# A nanobody against a Nitrospirota SCP2 domain

A glycine sits where one of the target's helices begins, and its lack of a side chain leaves the backbone open to a partner. The target is an SCP2 domain-containing protein from an unclassified Nitrospirota bacterium, and the binder is a nanobody of 117 residues. All structures and binding outcomes here are computational predictions, and none comes from an experiment.

Target sequence: MTVIELGIGTEENGLANIFFELIRQNIERIPEKINDLQRLNATVGFFANDIDVSALLRFQNGQLIIDGKISEEPEIKIIADSETILNLSRIRIIAGLPYYFDETGRDIINRLFAGRLKIKGLFAHPIKLTRLTRIMSVM

Starting nanobody: QVQLVESGGGLVQAGDSLRLSCAASGRTSGTYRMGWFRQAPGKERERVASISPLLGTTDYADSVKGRFTISRDNAKRTLYLQMNTLKPEDTAVYYCAASLLTGAKYWGQGTQVTVSS

Co-folded model of the target and the binder:
């Protein structure tokens, strides 16, 4: 049974394809991440604003479909330059929680305060964002 | 929009080492994977090694595992291929490639590596 699938508009979208590879690889290496996938029901849009590339992650009923276009309004939007978006996957998970006090974590927090990283839905969806971070972290 | 320039090729003897460099310039933002490919005379181009900082992985063709090492210096925007214990079958033109989040893929012009027995 396929848990993670590429959806529409992905054939020339590197962001969608690398997210597919990232999450599939993460779950293969750390099978416990499937629990976060099964518990997450959300739509998350990633917008790389320096290169005008976007991807939509649709988590539903223990499955993930990744679209290479914004096929519906996401409830969580992550907007940043491409370097920042790729670096989000390097946030460490310590004791099940994102760790923000190393070099990578501090840089991400600084970009958020400076407005170079915008997370729409951050306040409304903290548990979903924590699960998303655990699913996507390679650390 | 991305320019890749390889260097460090040459003629060496079997068993020698050689280090290839690939300097990247231009609009490199959104690069998520870089790699080395090679093409021997009369053969199709094959992947030698790749690196993805996002995936936290390096990947190698079976024929070069344990002998070749890919690495990247982010400050210099340079990709390296350290080739140890070279064999005559490693003789090829080596190409640097970069894959971008936009879906675009860029290639260098190649550098010749010749390994004599």
């Amino acid at each position: 049974m396929t848990v993670i699938e590429l959806g529409i508009g992905t054939e020339e979208n590197g962001l969608a394809n690398i997210f597919f590879e990232l999450i599939r690889q993460n779950i293969e290496r750390i099978p416990e991440k499937i629990n976060d996938l099964q518990r997450l029901n959300a739509t998350v849009g990633f917008f790389a604003n320096d290169i005008d590339v976007s991807a939509l992650l649709r988590f539903q009923n223990g499955q993930l479909i990744i679209d290479g276009k914004i096929s519906e309004e996401p409830e969580i939007k992550i907007i940043a330059d491409s370097e920042t978006i790729l670096n989000l996957s390097r946030i460490r998970i310590i004791a099940g929680l994102p760790y923000y006090f190393d070099e990578t974590g501090r840089d991400i927090i600084n970009r958020l305060f400076a407005g170079r990283l915008k997370i729409k839905g951050l306040f409304a969806h903290p548990i979903k964002l924590t699960r998303l971070t655990r699913i996507m972290s390679v650390m | 929009q991305v320019q890749l320039v390889e260097s460090g090729g040459g003629l060496v003897q079997a068993g020698d080492s050689l280090r290839l460099s690939c300097a990247a310039s231009g609009r490199t933002s959104g690069t998520y994977r870089m790699g080395w490919f090679r093409q021997a005379p009369g053969k199709e181009r094959e992947r030698v090694a790749s690196i993805s900082p996002l995936l936290g992985t390096t990947d190698y063709a079976d024929s070069v595992k344990g002998r070749f090492t890919i690495s990247r210096d982010n400050a210099k925007r340079t990709l390296y291929l350290q080739m140890n214990t070279l064999k005559p079958e490693d003789t090829a033109v080596y190409y640097c490639a970069a894959s971008l989040l936009t879906g675009a893929k860029y290639w260098g012009q190649g550098t010749q590596v010749t390994v004599s027995s």

Numbering runs sequentially along each chain and follows no antibody scheme. On the target, that glycine is Gly14, and its helix continues through Ile18, Glu21, Leu22 and Gln25. A second helix contributes Ser82, Leu86 and Arg90, while Ile51, Asp52 and Val53 run from a loop into a strand. The nanobody approaches with its binding loops, CDR1, CDR2 and CDR3.

Each design adds replacements to the working design, the best nanobody so far, and is compared with it.

## The hydrophobic contacts of the loops

The first design combines L54F+L55P+T57K+L101F. In CDR2, Leu54 rests on the target's Leu86, Leu55 covers its Ile18, Glu21 and Leu22, and Thr57 grazes its Gln25. Leu101 in CDR3 forms backbone hydrogen bonds with target Gly14 and Leu15 and nestles among Leu15, Ile51 and Leu86. By the model, this design is far less likely to bind, and it is dropped. No reliable complex emerges. Proline could distort CDR2, or phenylalanine could crowd position 101, but the effects cannot be separated.

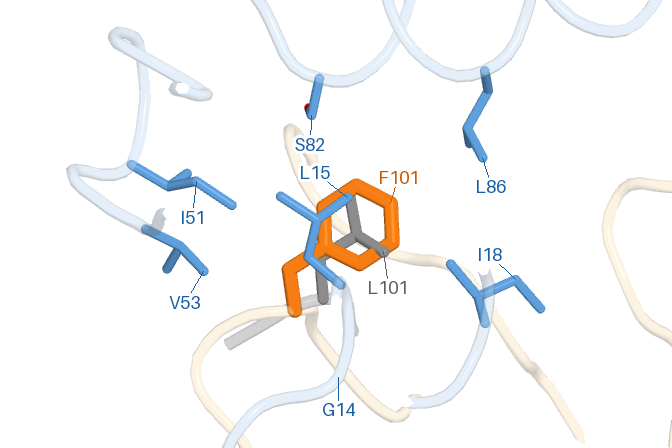
L101F near target Gly14, Leu15, Ile51 and Leu86, with the old side chain gray, the new one orange and target residues blue. The close-ups each come from a single predicted structure, whose polar contacts are dashed; the discussion ignores those that don't recur across predictions.

T102I alters a CDR3 threonine that lies against the target's Ile51 and Val53. The replacement is predicted to be very harmful, and the model cannot place the nanobody with confidence. Although the neighbours are hydrophobic, the position may need a polar group or lack room for isoleucine.

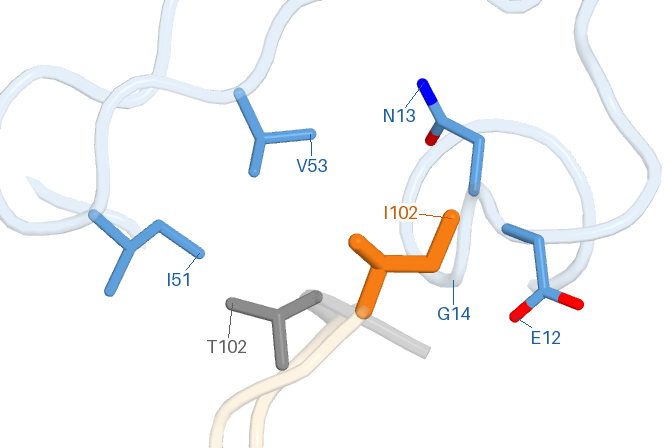
T102I beside target Ile51 and Val53.

Y32M+L54G+L101Q+T102I changes the same threonine, both leucines that touch target Leu86, and CDR1's Tyr32, which covers target Gly14 and Ile18. Binding becomes much less likely in the model, again with no dependable placement. T102I suffices to do this alone, so little can be learned about its companions.

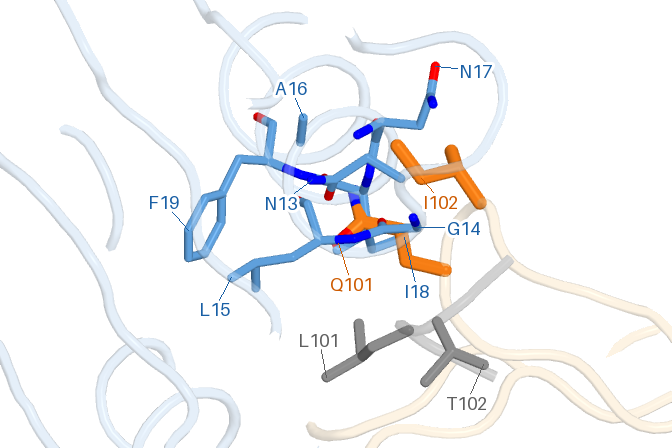
L101Q and T102I laid onto the earlier design's pose, near target Gly14, Leu15 and Ile18.

## The helix face around Ile18 and Glu21

S52G removes a CDR2 side chain that only brushes the target's Ile18. This is predicted to be harmful. Gly52 makes no lasting contact, the binder's Pro53 moves against Ile18, and its Leu55 leaves Ile18 and Leu22 for target Val138. Glycine probably loosens the loop, letting its hydrophobic residues slip.

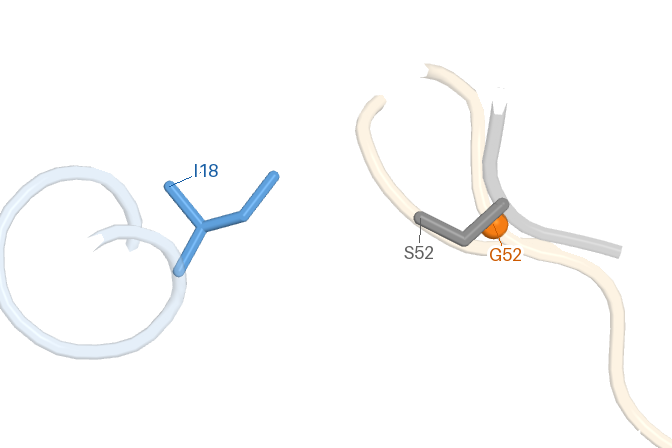
S52G next to target Ile18.

In Y32R+R33Q+L54R+T57W, Arg33 gives up a salt bridge with target Glu21. The other positions face target Gly14 and Ile18 (Tyr32), Leu86 (Leu54) and, lightly, Gln25 (Thr57). The model finds this design less likely to bind. Yet Arg32 takes over the salt bridge, Arg54 forms another with target Glu83, and Trp57 spreads across target Glu21, Leu22, Gln25 and Val138. The contacts do not explain the loss, though exposed salt bridges often repay little of the cost of shedding water.

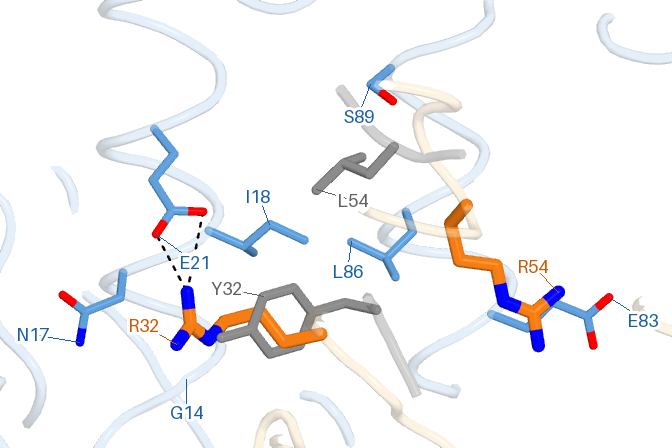
L54R and Y32R among target Ile18, Glu21, Glu83 and Leu86.

R33W alone tests the CDR1 salt bridge to target Glu21. The replacement is predicted to be harmless but no help, so Arg33 stays. Trp33 finds no persistent partner, which suggests that the salt bridge contributes little.

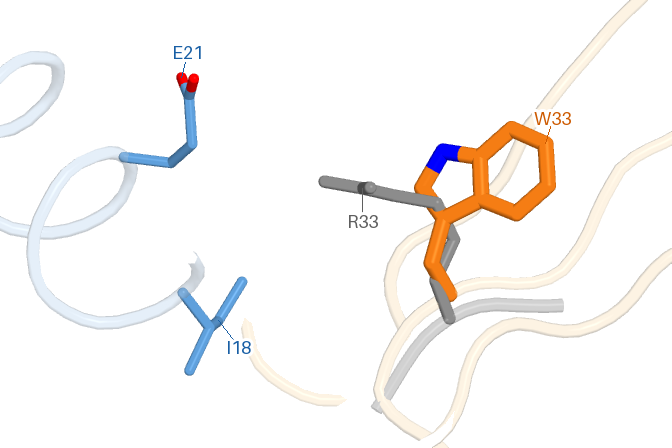
R33W near target Ile18 and Glu21.

## CDR3 and CDR2 on either side of the site

K105R changes a CDR3 lysine that has no regular contact with the target. Predicted binding is essentially unchanged, and lysine is retained. Arginine also stays clear of the target while keeping the same charge.

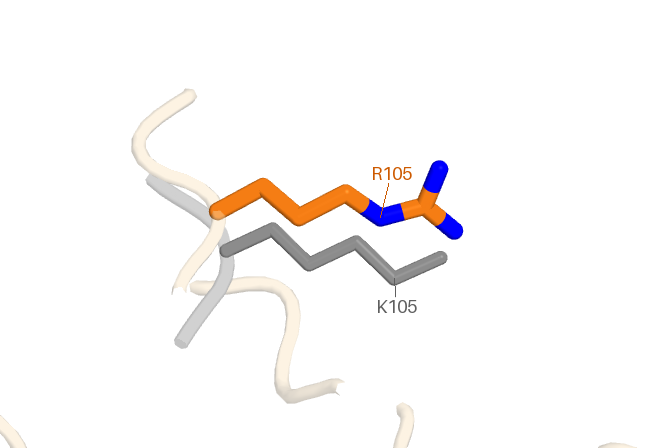
K105R, with no target residue close enough to be drawn.

T102N returns to the threonine beside target Ile51 and Val53. The nanobody is now more likely to bind, by the model, and becomes the working design. Asn102 touches only Ile51, while the binder's Leu54 gains contact with target Leu22. Set against T102I, this suggests a preference for a polar side chain, although the contacts here show no new hydrogen bond to account for it.

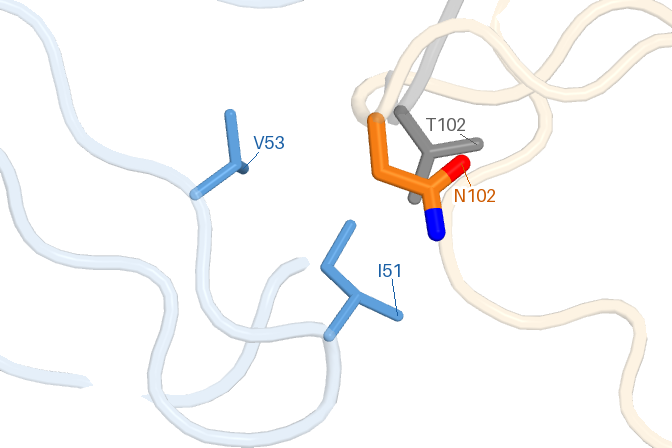
T102N beside target Ile51 and Val53.

S52I enlarges the serine that skims target Ile18. It is predicted to be helpful and is carried forward. Ile52 sits firmly against Ile18, and the binder's Leu54 reaches target Arg90. Glycine, serine and isoleucine thus form a rising series, consistent with a space that rewards hydrophobic filling.

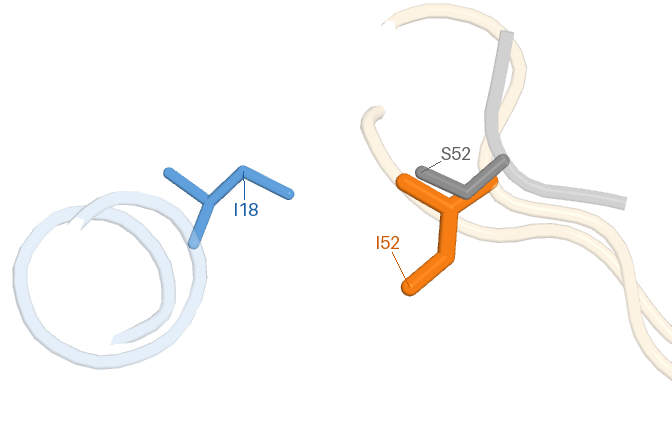
S52I against target Ile18.

## The edges of the interface

S29E replaces a CDR1 serine whose backbone, in the working design, hydrogen bonds to target Ser82. The model makes binding less likely, and serine stays. Glu29 loses that bond and only grazes target Asp50, Ile51 and Ser82. Repulsion from Asp50 is a plausible contributor.

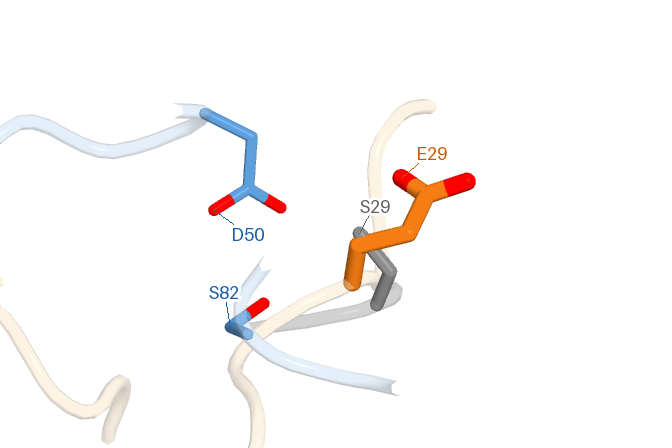
S29E near target Asp50 and Ser82.

D59N+L100P pairs Asp59 of CDR2, which has no stable target contact, with Leu100 of CDR3, which brushes target Gly14. Together they are predicted to be helpful, and both enter the working design. Asn59 hydrogen bonds to target Glu21 and touches Gln25, while Pro100 remains at the fringe. The nanobody shifts, bringing its Thr31 onto target Glu83 and Leu86 and lifting its Tyr32 off Gly14 and Ile18. Removing a negative charge near Glu21 may help, as may stiffening CDR3, but neither is tested alone.

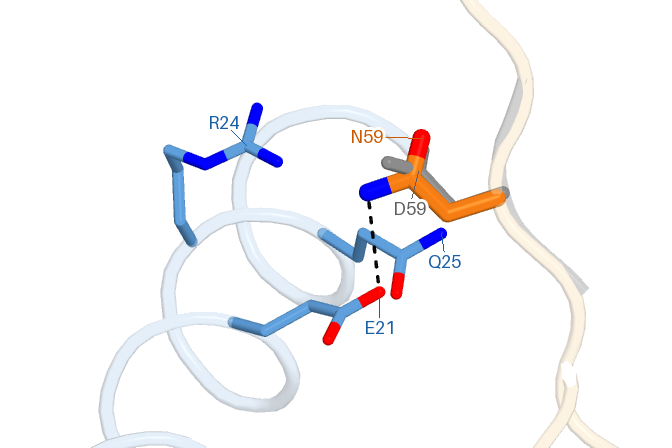
D59N near target Glu21, Arg24 and Gln25, with the old binder laid onto the new pose.

G30I adds a side chain at a CDR1 glycine that by now makes no consistent contact. The prediction is neutral, and the replacement is not adopted. Ile30 just reaches target Glu83, apparently burying too little surface to matter.

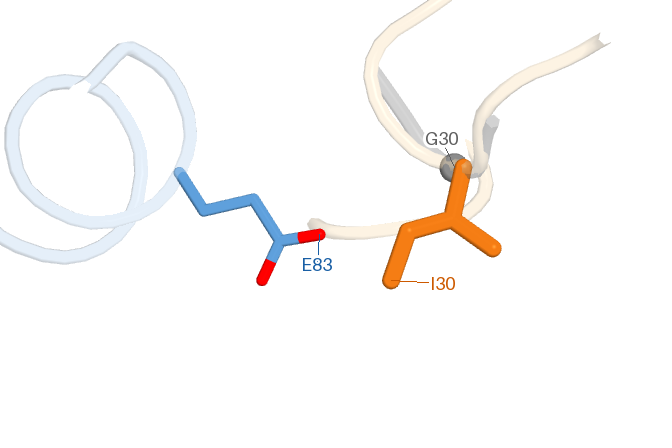
G30I near target Glu83.

## The backbone contacts and the two helices

L101F, now alone, enlarges the leucine that bonds to the backbone of target Gly14 and Leu15 and fits among Leu15, Ile51 and Leu86. The result is far less likely to bind, by the model. Phe101 keeps the Gly14 bond and still touches Ile51 and Leu86, but loses Leu15. The neighbouring Asn102 also loses the hydrogen bonds it has come to make with the backbone of target Ile51 and Asp52. The ring probably pushes CDR3 out of register, so one oversized side chain disrupts two positions.

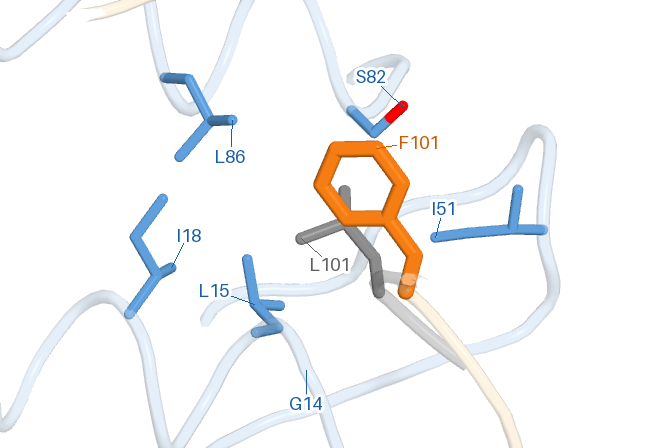
L101F among target Gly14, Leu15, Ile51 and Leu86.

T28P+T57Q changes Thr28 in CDR1, which has no lasting contact, and Thr57, which now leans on target Val138. The pair is predicted to be harmful and is set aside. Gln57 keeps Val138 and adds a hydrogen bond to target Gln25, while Pro28 stays away from the target. These contacts do not explain the decline; proline might strain CDR1.

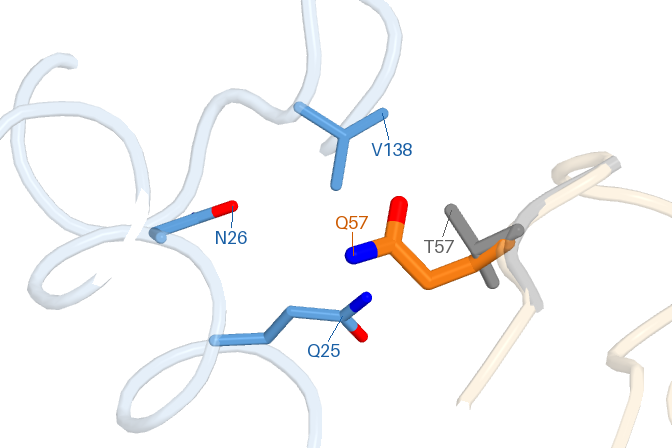
T57Q near target Gln25, Asn26 and Val138.

G30I+T31I+L54F+T57Q acts on CDR1 and CDR2 together. Gly30 is free of the target, Thr31 touches its Glu83 and Leu86, Leu54 touches those and Asn87, and Thr57 meets its Val138. The model rates the combination more likely to bind, making it the working design. The nanobody shifts again. Phe54 spans target Ile18, Leu86 and Arg90, with a backbone hydrogen bond to Arg90, and Gln57 bonds to target Gln25. The binder's Tyr32 returns to Gly14 and Ile18, whereas Ile30 and Ile31 make little or no contact. An aromatic ring bridging both helices is an attractive explanation, but the gain belongs to the whole set.

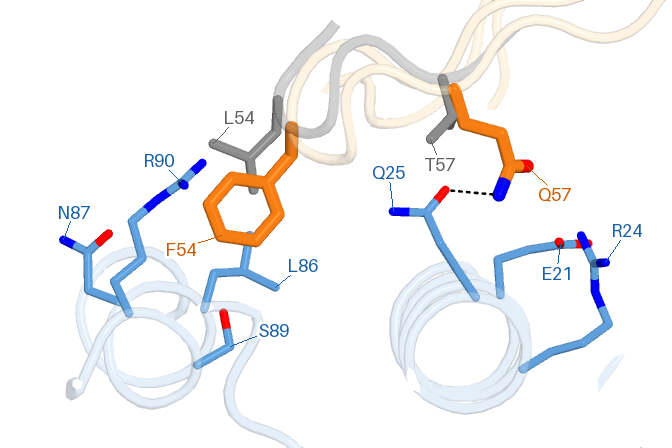
L54F and T57Q near target Gln25, Leu86 and Arg90, with the old binder laid onto the new pose.

G103Y replaces a CDR3 glycine that makes a backbone hydrogen bond with target Glu12. The predicted effect is harmful. Tyr103 merely brushes Glu12, and the binder's Asn102 loses both its bond to target Ile51 and its contact with Val53. Glycine likely permits a backbone shape or close approach that tyrosine cannot.

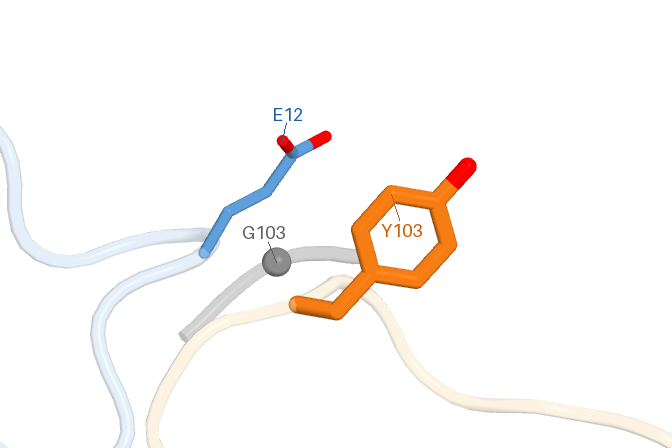
G103Y beside target Glu12.

I52S+F54I+L55F+Q57T reworks CDR2. Ile52 covers target Ile18 and Glu21, Phe54 links the helices, Leu55 lies on target Glu21 and Leu22, and both Leu55's backbone and Gln57 bond to target Gln25. Binding is far less likely, by the model. Ser52 loses contact, Ile54 retains only Ile18, and although Phe55 still lies along the helix, the Gln25 hydrogen bonds disappear. The loss is probably shared, with I52S undoing an earlier predicted gain.

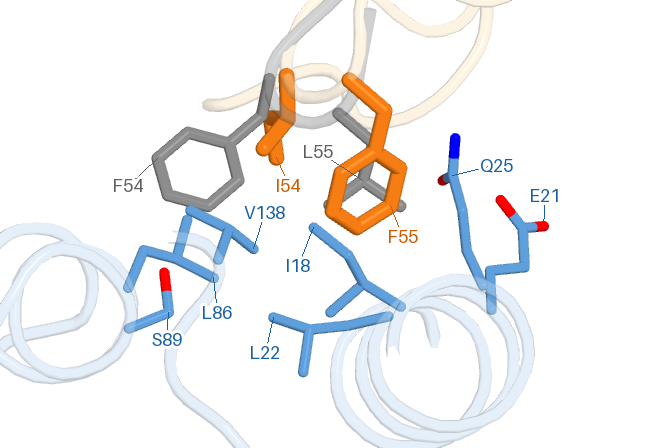
L55F and F54I among target Ile18, Glu21, Leu22, Gln25 and Leu86.

I30F+Y32I+L55N+N102D involves every binding loop. Ile30 skims target Asp50, Ile51 and Ser82, Tyr32 covers target Gly14, Asn17 and Ile18, and Leu55 rests on target Glu21 and Leu22. Asn102 bonds to the backbone of target Ile51 and Asp52. The set is predicted to be very harmful, and no trustworthy complex results. Aspartate lacks asparagine's side-chain hydrogen bond donor and brings negative charge near target Asp52, but the other replacements may matter as much.

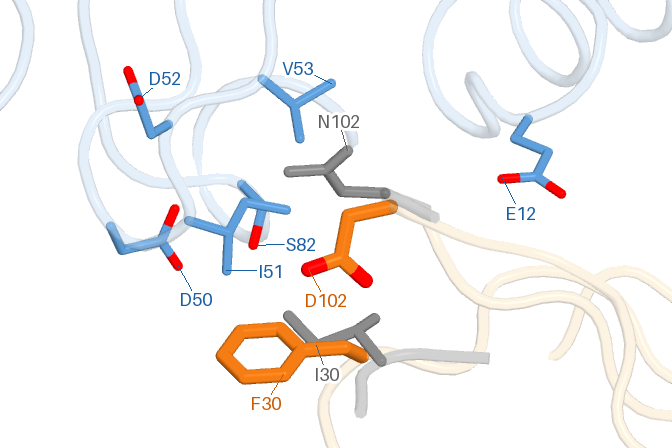
N102D and I30F near target Asp50, Ile51, Asp52 and Ser82.

## The resulting nanobody

The best design carries G30I+T31I+S52I+L54F+T57Q+D59N+L100P+T102N. Its interface is modelled with confidence, and it is predicted to be far more likely to bind than the starting nanobody.

Final sequence: QVQLVESGGGLVQAGDSLRLSCAASGRTSIIYRMGWFRQAPGKERERVASIIPFLGQTNYADSVKGRFTISRDNAKRTLYLQMNTLKPEDTAVYYCAASPLNGAKYWGQGTQVTVSS

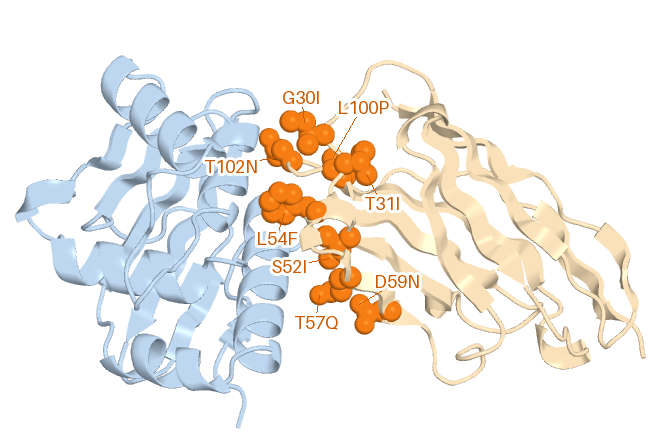
The whole final complex, with the target pale blue, the binder pale orange and side chains that differ from the start as orange spheres.

## What the target asks of a binder

The predictions favor a closely fitted CDR3. Leucine at binder position 101 allows backbone bonds to target Gly14 and Leu15, asparagine at 102 bonds to the backbone of target Ile51 and Asp52, and glycine at 103 pairs with target Glu12.

Along the helices, they favor hydrophobic cover for target Ile18, Leu22 and Leu86. Isoleucine at binder position 52 has direct support. Tyr32, Phe54 and Leu55 supply the remaining cover and Gln57 offers a polar partner for target Gln25, although these are tested only in combinations. The salt bridge from binder Arg33 appears dispensable.

The predictions argue against phenylalanine at binder position 101, isoleucine at 102, tyrosine at 103, glycine at 52 and glutamate at 29. They favor added bulk where it fills space beside Ile18, and disfavor it where it disturbs the backbone pairing of CDR3.